# Designing an antibody Fv against TusB

The target is an archaeal sulfurtransferase complex subunit, TusB: MKVRYLIWLSNQCTSVREIIEVMKTQGIETDLLLVQDGVYLVDKGCPHTAEIQDLKVKVHALKQHIEERGISARLVVDVDQIEYPELVDLLMEKYDKVISL

The starting antibody Fv is: VH: QITLKESGPTLVKPTQTLTLTCTFSGFSLDDGSIRVSWIRQPPGKALEWLASIRYPDSKKYNPSLKSRLTVTKDTSKNQVVLTMTNMDPVDTATYYCAREEKGNFIYWGQGTLVTVSS VL: DIQMTQSPSSLSTSVGDRVTITCRASQDIYYRLAWYQQKPGKAPKLLIYDINSRLSGVASRFSGSGSGTDFTFTISSLQPEDVATYFCQQSNKLPYTFGQGTKLEIK

Predicted starting complex, target first:
Amino acid sequence: MKVRYLIWLSNQCTSVREIIEVMKTQGIETDLLLVQDGVYLVDKGCPHTAEIQDLKVKVHALKQHIEERGISARLVVDVDQIEYPELVDLLMEKYDKVISL
Amino acid sequence: QITLKESGPTLVKPTQTLTLTCTFSGFSLDDGSIRVSWIRQPPGKALEWLASIRYPDSKKYNPSLKSRLTVTKDTSKNQVVLTMTNMDPVDTATYYCAREEKGNFIYWGQGTLVTVSS
Amino acid sequence: DIQMTQSPSSLSTSVGDRVTITCRASQDIYYRLAWYQQKPGKAPKLLIYDINSRLSGVASRFSGSGSGTDFTFTISSLQPEDVATYFCQQSNKLPYTFGQGTKLEIK
Repeated sequence: MKVRYLIWLSNQCTSVREIIEVMKTQGIETDLLLVQDGVYLVDKGCPHTAEIQDLKVKVHALKQHIEERGISARLVVDVDQIEYPELVDLLMEKYDKVISL
Repeated sequence: QITLKESGPTLVKPTQTLTLTCTFSGFSLDDGSIRVSWIRQPPGKALEWLASIRYPDSKKYNPSLKSRLTVTKDTSKNQVVLTMTNMDPVDTATYYCAREEKGNFIYWGQGTLVTVSS
Repeated sequence: DIQMTQSPSSLSTSVGDRVTITCRASQDIYYRLAWYQQKPGKAPKLLIYDINSRLSGVASRFSGSGSGTDFTFTISSLQPEDVATYFCQQSNKLPYTFGQGTKLEIK
């Protein structure tokens, strides 16, 4: 089966292009998990948001953290907004490794 | 070679508790990347996921059945045990154990038919 | 729970024909969709995971496609040994749920 990692972003809108591209060269697929201020990566005001569309990676973001920051109407396409039970399931069940940035 | 095999009673009476054992070989439940799951299939019907267990002792249950299910493991014996209380004729099914990787069931036991009859 | 609805429920066709089976999820499941083959009296066999990834040893005539809520399983040229029930399964959210199956027969 394919090896798949989850990239956890919690601090701020941060470029993820380099790490995702390196992982692809190693045959490792990656998905993103955005929590806390990391949810700004899919806000249209983030300078790195276009990277997500270019890279065609799947993005999960904690719905509560999006709502608390008032950015629900500003999101870039294809964001899976999840609740806390789903967050735990992603972290514990769905990936070979979780990498925090 | 990875194998799994279900064992336990094939006939139970309504209200009784079912205990099934999955004995597996070719891998161990000694890291968190591998899960053993229980899945059942009533005759002629869809598969239904019941429970999963992995290292060190993380357990997940189908919410609709959680009050009736317990899954445990014995890592030294390469065994996983499913207990299901208060059996009813609608629980008649073939019960499978399977090795799960990221929600995909790659290796399956042969299954054991459990009939619940009054 | 996420409902998985398959179409058709049964299909009878000829050796060499292209077979298409569809699966619809009641909500977005992203890429977390698998296809299984089950022959009578046997355990299911995983063929395809993550929409379109074949397991090692699975014949190239089996393929998958789709996205979001709508998914398709295809056998490019039906062989006699492909007579079975086929079903999809989502692994996006617990409980994991399965389609009701499509019984494939040869005329």

In the starting model, the heavy chain meets the target's N-terminus, helix residues Met92 and Glu93, and loop residues Lys94 and Asp96. The light chain shares part of this site and extends to target Arg4, Asp31, Lys58, Asp80 and Glu86. Numbering is sequential along each chain. All structures and binding effects here are computed, and none is measured.

Mutant 1. What effect do heavy-chain p.Arg54Asn and light-chain p.Asp50Asn have on affinity? Prediction: affinity decreases. In the starting design, heavy-chain Arg54 forms a salt bridge with target Glu93 and grips Met92, while light-chain Asp50 pairs with target Arg4. Neutral asparagine can form neither bridge, a plausible cause, although the mutant cannot be placed reliably on the target. The starting design remains the parent sequence.

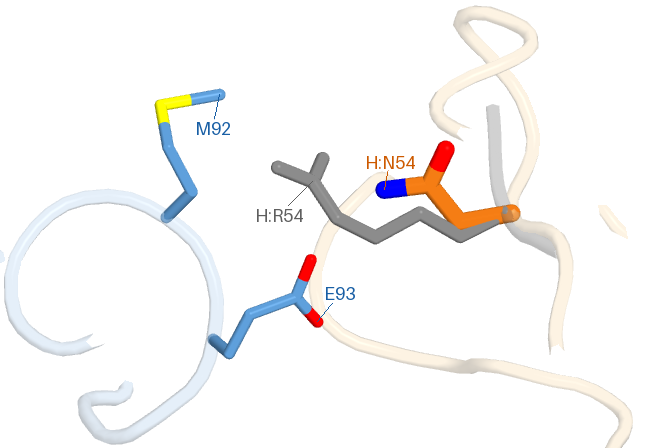
Heavy-chain p.Arg54Asn, overlaid on the parent's pose near target Met92 and Glu93, with the old side chain gray, the new one orange and target residues blue. Dashes in these pictures mark polar contacts in a single prediction; a bond that most other predictions lack is treated as absent in the text.

Mutant 2. What do light-chain p.Arg32Asp and p.Lys93Arg do to binding? Prediction: they strengthen it. Light-chain position 32, in CDR-L1, trades a hydrogen bond to target Tyr95 for a salt bridge with Lys58. Light-chain position 93, in CDR-L3, moves its salt bridge from target Glu86 to Asp80, and heavy-chain Arg35 gains one with target Asp89. Better charge matching probably helps, and both substitutions enter the parent sequence.

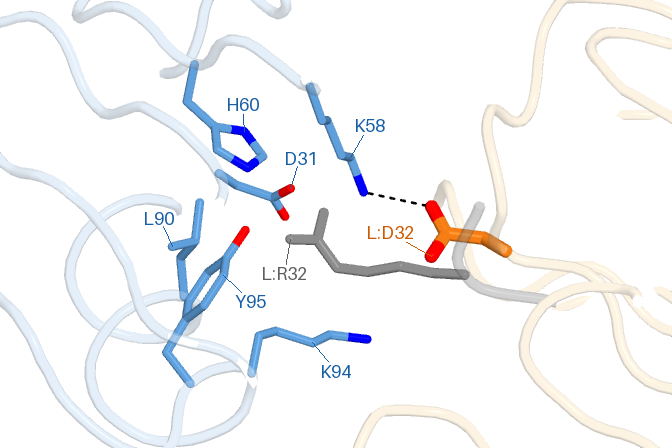
Light-chain p.Arg32Asp with target Asp31, Lys58, His60, Leu90, Lys94 and Tyr95.

Mutant 3. What happens to affinity with heavy-chain p.Lys102Thr and light-chain p.Asn52Pro? Prediction: it falls sharply. Heavy-chain Lys102, in CDR-H3, pairs with target Asp96, hydrogen-bonds to the Lys2 backbone and lies against Met1 and Lys94. Light-chain Asn52 only grazes target Lys2. Threonine lacks lysine's reach and charge, and proline may strain its loop, but there is no dependable structure to check this against.

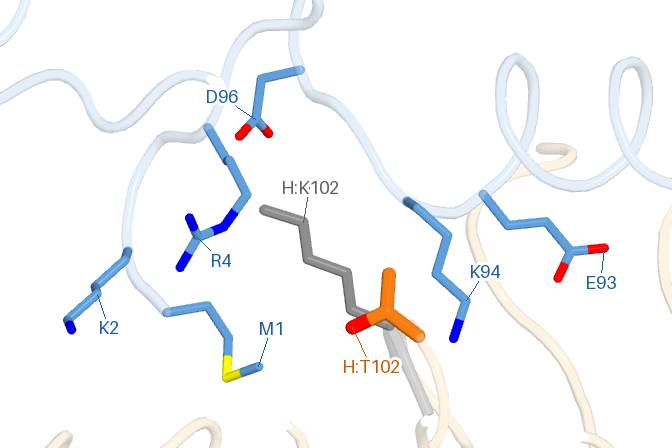
Heavy-chain p.Lys102Thr, overlaid on the parent's pose, with target Met1, Lys2, Arg4, Glu93, Lys94 and Asp96.

Mutant 4. How do heavy-chain p.Arg54Met and light-chain p.Tyr31Lys affect affinity? Prediction: it decreases greatly. Heavy-chain Arg54 bridges target Asp89 and Glu93 in the parent, and light-chain Tyr31 hydrogen-bonds to target Arg4 and Asp31. The mutant's placement is uncertain, but methionine offers the acidic helix no charge, and lysine may be repelled by target Arg4 and Lys58.

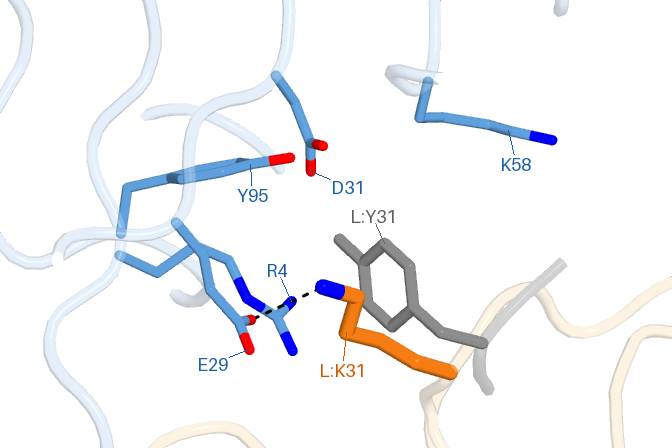
Light-chain p.Tyr31Lys with target Arg4, Glu29, Asp31, Lys58 and Tyr95.

Mutant 5. What do light-chain p.Tyr31Ala and p.Asp32Ser do to binding? Prediction: they weaken it. Alanine merely brushes target Arg4, whereas the tyrosine rests against Arg4, Asp31 and Lys58. Serine gives up the salt bridge to target Lys58. A new hydrogen bond from light-chain Asn92 to that lysine apparently cannot compensate.

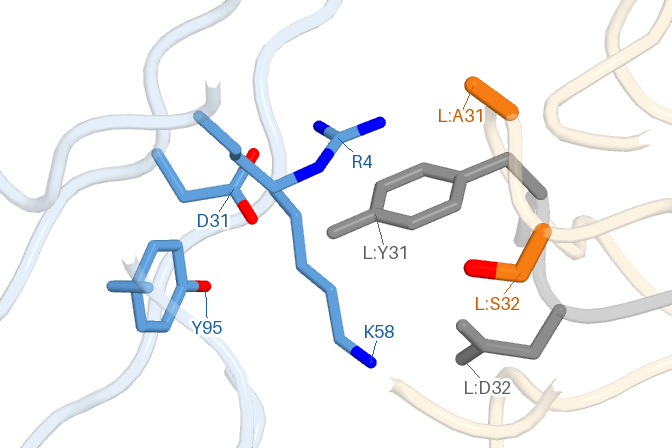
Light-chain p.Tyr31Ala and p.Asp32Ser with target Arg4, Asp31, Lys58 and Tyr95.

Mutant 6. What happens to affinity when heavy-chain p.Ser33Gly and p.Lys102Phe are introduced? Prediction: it falls steeply. Heavy-chain Ser33 only skims target Met92 and Glu93, though glycine could loosen CDR-H1. Phenylalanine supplies bulk but cannot reproduce lysine's bonds to target Asp96 and the Lys2 backbone. Without a trustworthy model of this complex, both explanations are tentative.

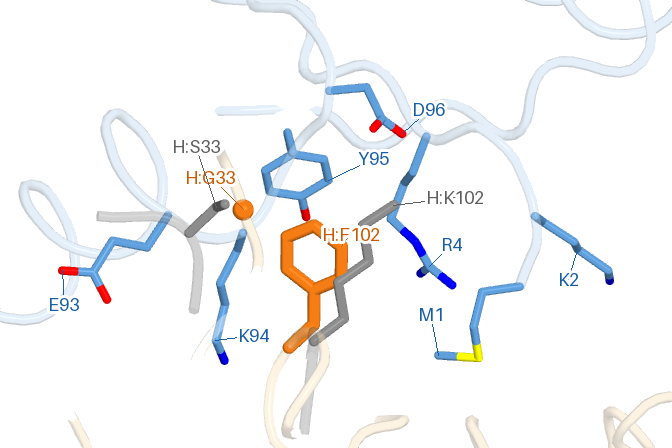
Heavy-chain p.Lys102Phe and p.Ser33Gly with target Met1, Lys2, Arg4, Glu93, Lys94, Tyr95 and Asp96.

Mutant 7. What effect do light-chain p.Tyr30Phe and p.Asn92Gln have on affinity? Prediction: affinity increases. Phenylalanine loses tyrosine's hydrogen bond to target Asp78, but keeps the ring against Lys58 and Asp78 and adds Asp80. Where asparagine hardly reaches target Lys58, glutamine hydrogen-bonds to both Lys58 and Asp80, probably thanks to its extra methylene. Both substitutions are carried into the parent sequence.

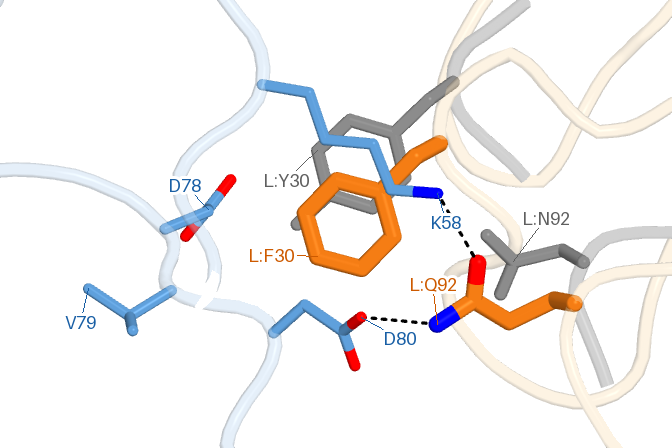
Light-chain p.Tyr30Phe and p.Asn92Gln with target Lys58, Asp78, Val79 and Asp80.

Mutant 8. What do heavy-chain p.Tyr55Ser and p.Asp57Leu do to binding? Prediction: they strengthen it. Neither CDR-H2 position holds a lasting target contact, before or after. Heavy-chain Glu100 no longer sits near the like charge of target Glu93, while heavy-chain Arg54 and Lys102 lose packing against target Met92 and Met1, respectively. These contacts do not clearly explain the gain. Both substitutions join the parent sequence.

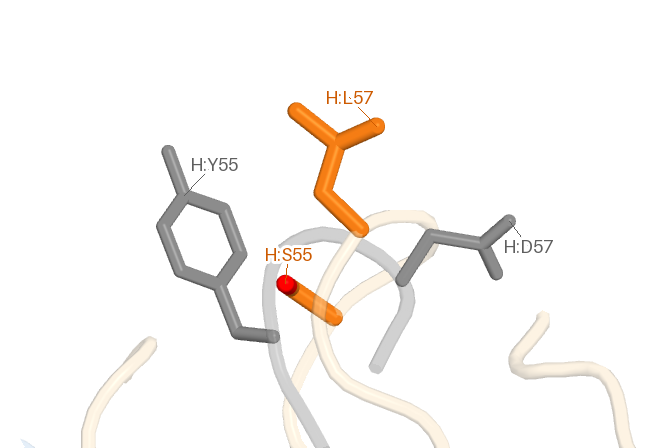
Heavy-chain p.Tyr55Ser and p.Asp57Leu, with no target residue near enough to draw.

Mutant 9. What happens to affinity with light-chain p.Leu55Tyr and p.Arg93Leu? Prediction: it falls sharply. Light-chain Arg93 pairs with target Asp80, hydrogen-bonds to the Gln81 backbone and leans on Glu86, whereas leucine only grazes Asp80. Light-chain position 55 loses its faint touch on target Met1. The missing polar bonds may outweigh new heavy-chain contacts with target Asp89 and Met92.

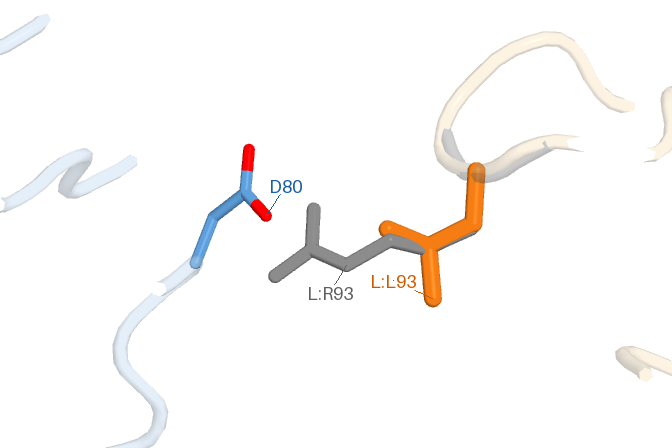
Light-chain p.Arg93Leu with target Asp80, the parent overlaid on the mutant's pose.

Mutant 10. How do heavy-chain p.Gly103Tyr and light-chain p.Tyr49Trp affect affinity? Prediction: it decreases greatly. The new tyrosine presses against target Leu90 and Lys94, where glycine has little contact, but light-chain Ser91 loses its backbone hydrogen bond to target Lys94. In the light-chain framework, tryptophan keeps target Met1 but loses the packing and backbone hydrogen bond to Lys2. The larger rings may crowd the interface.

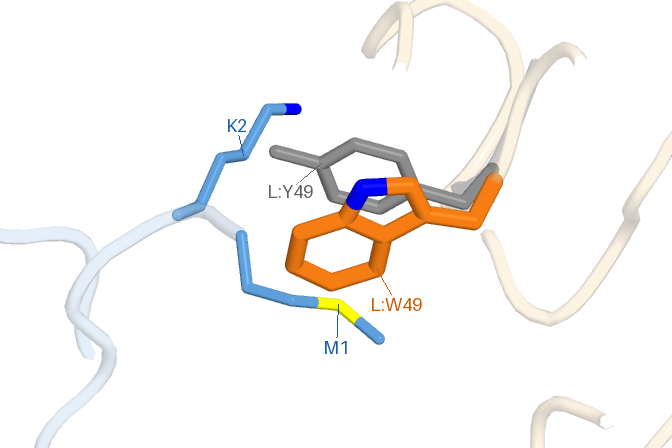
Light-chain p.Tyr49Trp with target Met1 and Lys2.

Mutant 11. What do light-chain p.Asp32Phe and p.Tyr49Leu do to binding? Prediction: they weaken it severely. No reliable bound arrangement emerges, but chemistry suggests two losses. Phenylalanine cannot replace aspartate's salt bridge with target Lys58, and leucine lacks the ring and hydroxyl with which tyrosine holds target Met1 and Lys2.

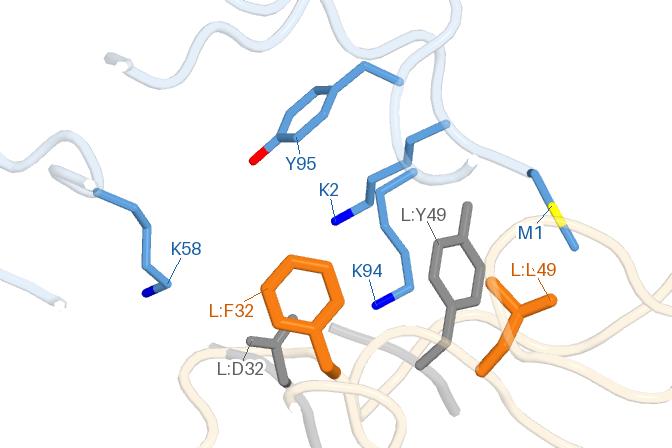
Light-chain p.Tyr49Leu and p.Asp32Phe with target Met1, Lys2, Lys58, Lys94 and Tyr95.

Mutant 12. What happens to affinity when light-chain p.Asp32Leu and p.Gln92Leu are introduced? Prediction: it falls steeply. In the parent, both side chains bond to target Lys58, and the glutamine also bonds to target Asp80. The leucines make only glancing contacts, probably leaving those charges short of polar partners.

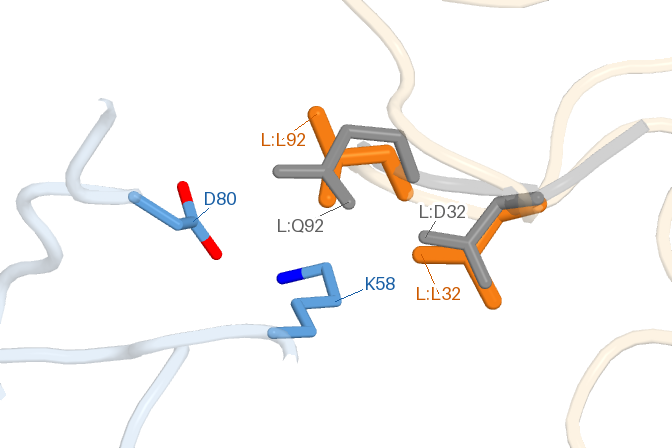
Light-chain p.Gln92Leu and p.Asp32Leu with target Lys58 and Asp80.

Mutant 13. What effect do light-chain p.Tyr31Phe and p.Ser91Asp have on affinity? Prediction: affinity decreases greatly. Phenylalanine loses tyrosine's hydrogen bonds to target Arg4 and Asp31 and only skims Arg4, Glu29 and Lys56, suggesting that the hydroxyl helps seat the ring. Light-chain position 91 loses its backbone hydrogen bond to target Lys94, and the aspartate forms no salt bridge in return.

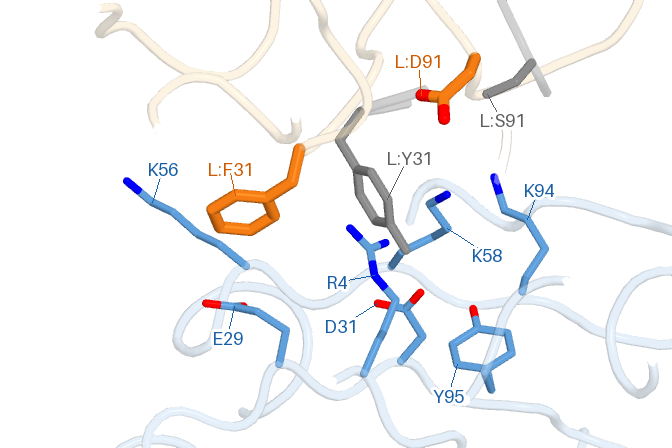
Light-chain p.Tyr31Phe and p.Ser91Asp with target Arg4, Glu29, Asp31, Lys56, Lys58, Lys94 and Tyr95.

Mutant 14. What do light-chain p.Phe30Val and p.Tyr31Trp do to binding? Prediction: they weaken it severely. Valine seems too short to cover target Lys58, Asp78, Val79 and Asp80 as phenylalanine does. Tryptophan settles against target Val57 and Lys58, without tyrosine's bonds to Arg4 and Asp31. Light-chain Gln92 also loses both its hydrogen bonds to the target.

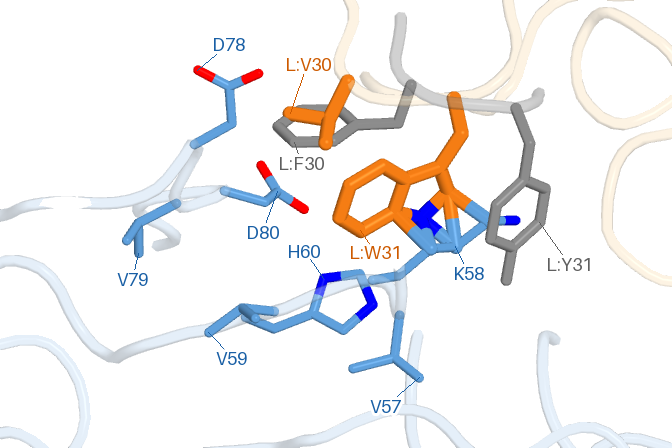
Light-chain p.Tyr31Trp and p.Phe30Val with target Val57, Lys58, Val59, His60, Asp78, Val79 and Asp80.

Mutant 15. What happens to affinity with heavy-chain p.Arg35Lys and light-chain p.Asp32Leu? Prediction: it falls. Arginine's broad charged group bridges target Asp89 and Glu93, whereas lysine keeps only Glu93 and sits near the positive target Lys94. Leucine again forfeits the salt bridge with target Lys58, so either substitution could contribute.

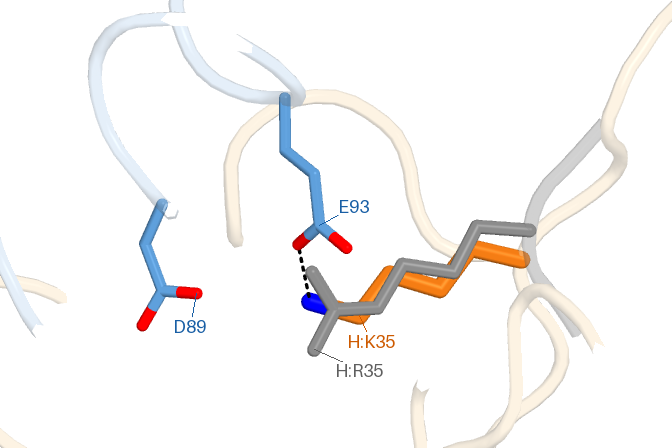
Heavy-chain p.Arg35Lys with target Asp89 and Glu93.

The best design overall is mutant 8, with a confidently modelled interface and far better predicted binding than the start. It carries light-chain p.Tyr30Phe, p.Arg32Asp, p.Asn92Gln and p.Lys93Arg, plus heavy-chain p.Tyr55Ser and p.Asp57Leu.

Its sequence is: VH: QITLKESGPTLVKPTQTLTLTCTFSGFSLDDGSIRVSWIRQPPGKALEWLASIRSPLSKKYNPSLKSRLTVTKDTSKNQVVLTMTNMDPVDTATYYCAREEKGNFIYWGQGTLVTVSS VL: DIQMTQSPSSLSTSVGDRVTITCRASQDIFYDLAWYQQKPGKAPKLLIYDINSRLSGVASRFSGSGSGTDFTFTISSLQPEDVATYFCQQSQRLPYTFGQGTKLEIK

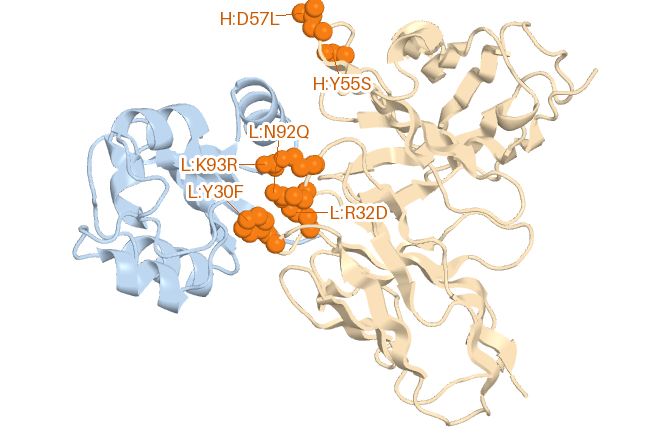
The whole final complex, with the target pale blue, the binder pale orange and side chains that differ from the start as orange spheres.

What does TusB want from a binder? Because the substitutions come in pairs, each position's preference is an inference. On the light chain, the predictions favor surrounding target Lys58 and Asp80 with complementary partners: an aromatic ring at position 30, aspartate at 32, glutamine's long amide at 92 and arginine at 93. They also favor two light-chain tyrosines that both pack and hydrogen-bond, Tyr31 at target Arg4 and Asp31, and Tyr49 at target Met1 and Lys2. Light-chain Asp50 and the Ser91 backbone add bonds to target Arg4 and Lys94, respectively.

On the heavy chain, the predictions favor long, positive side chains: Arg35 and Arg54 facing the target's acidic helix, and Lys102 reaching target Asp96. They disfavor replacing charged or hydrogen-bonding contacts with hydrophobic ones, shrinking the interface rings, or enlarging the light-chain contact tyrosines to tryptophan. In these models, the site rewards matched charge and reach more than added bulk.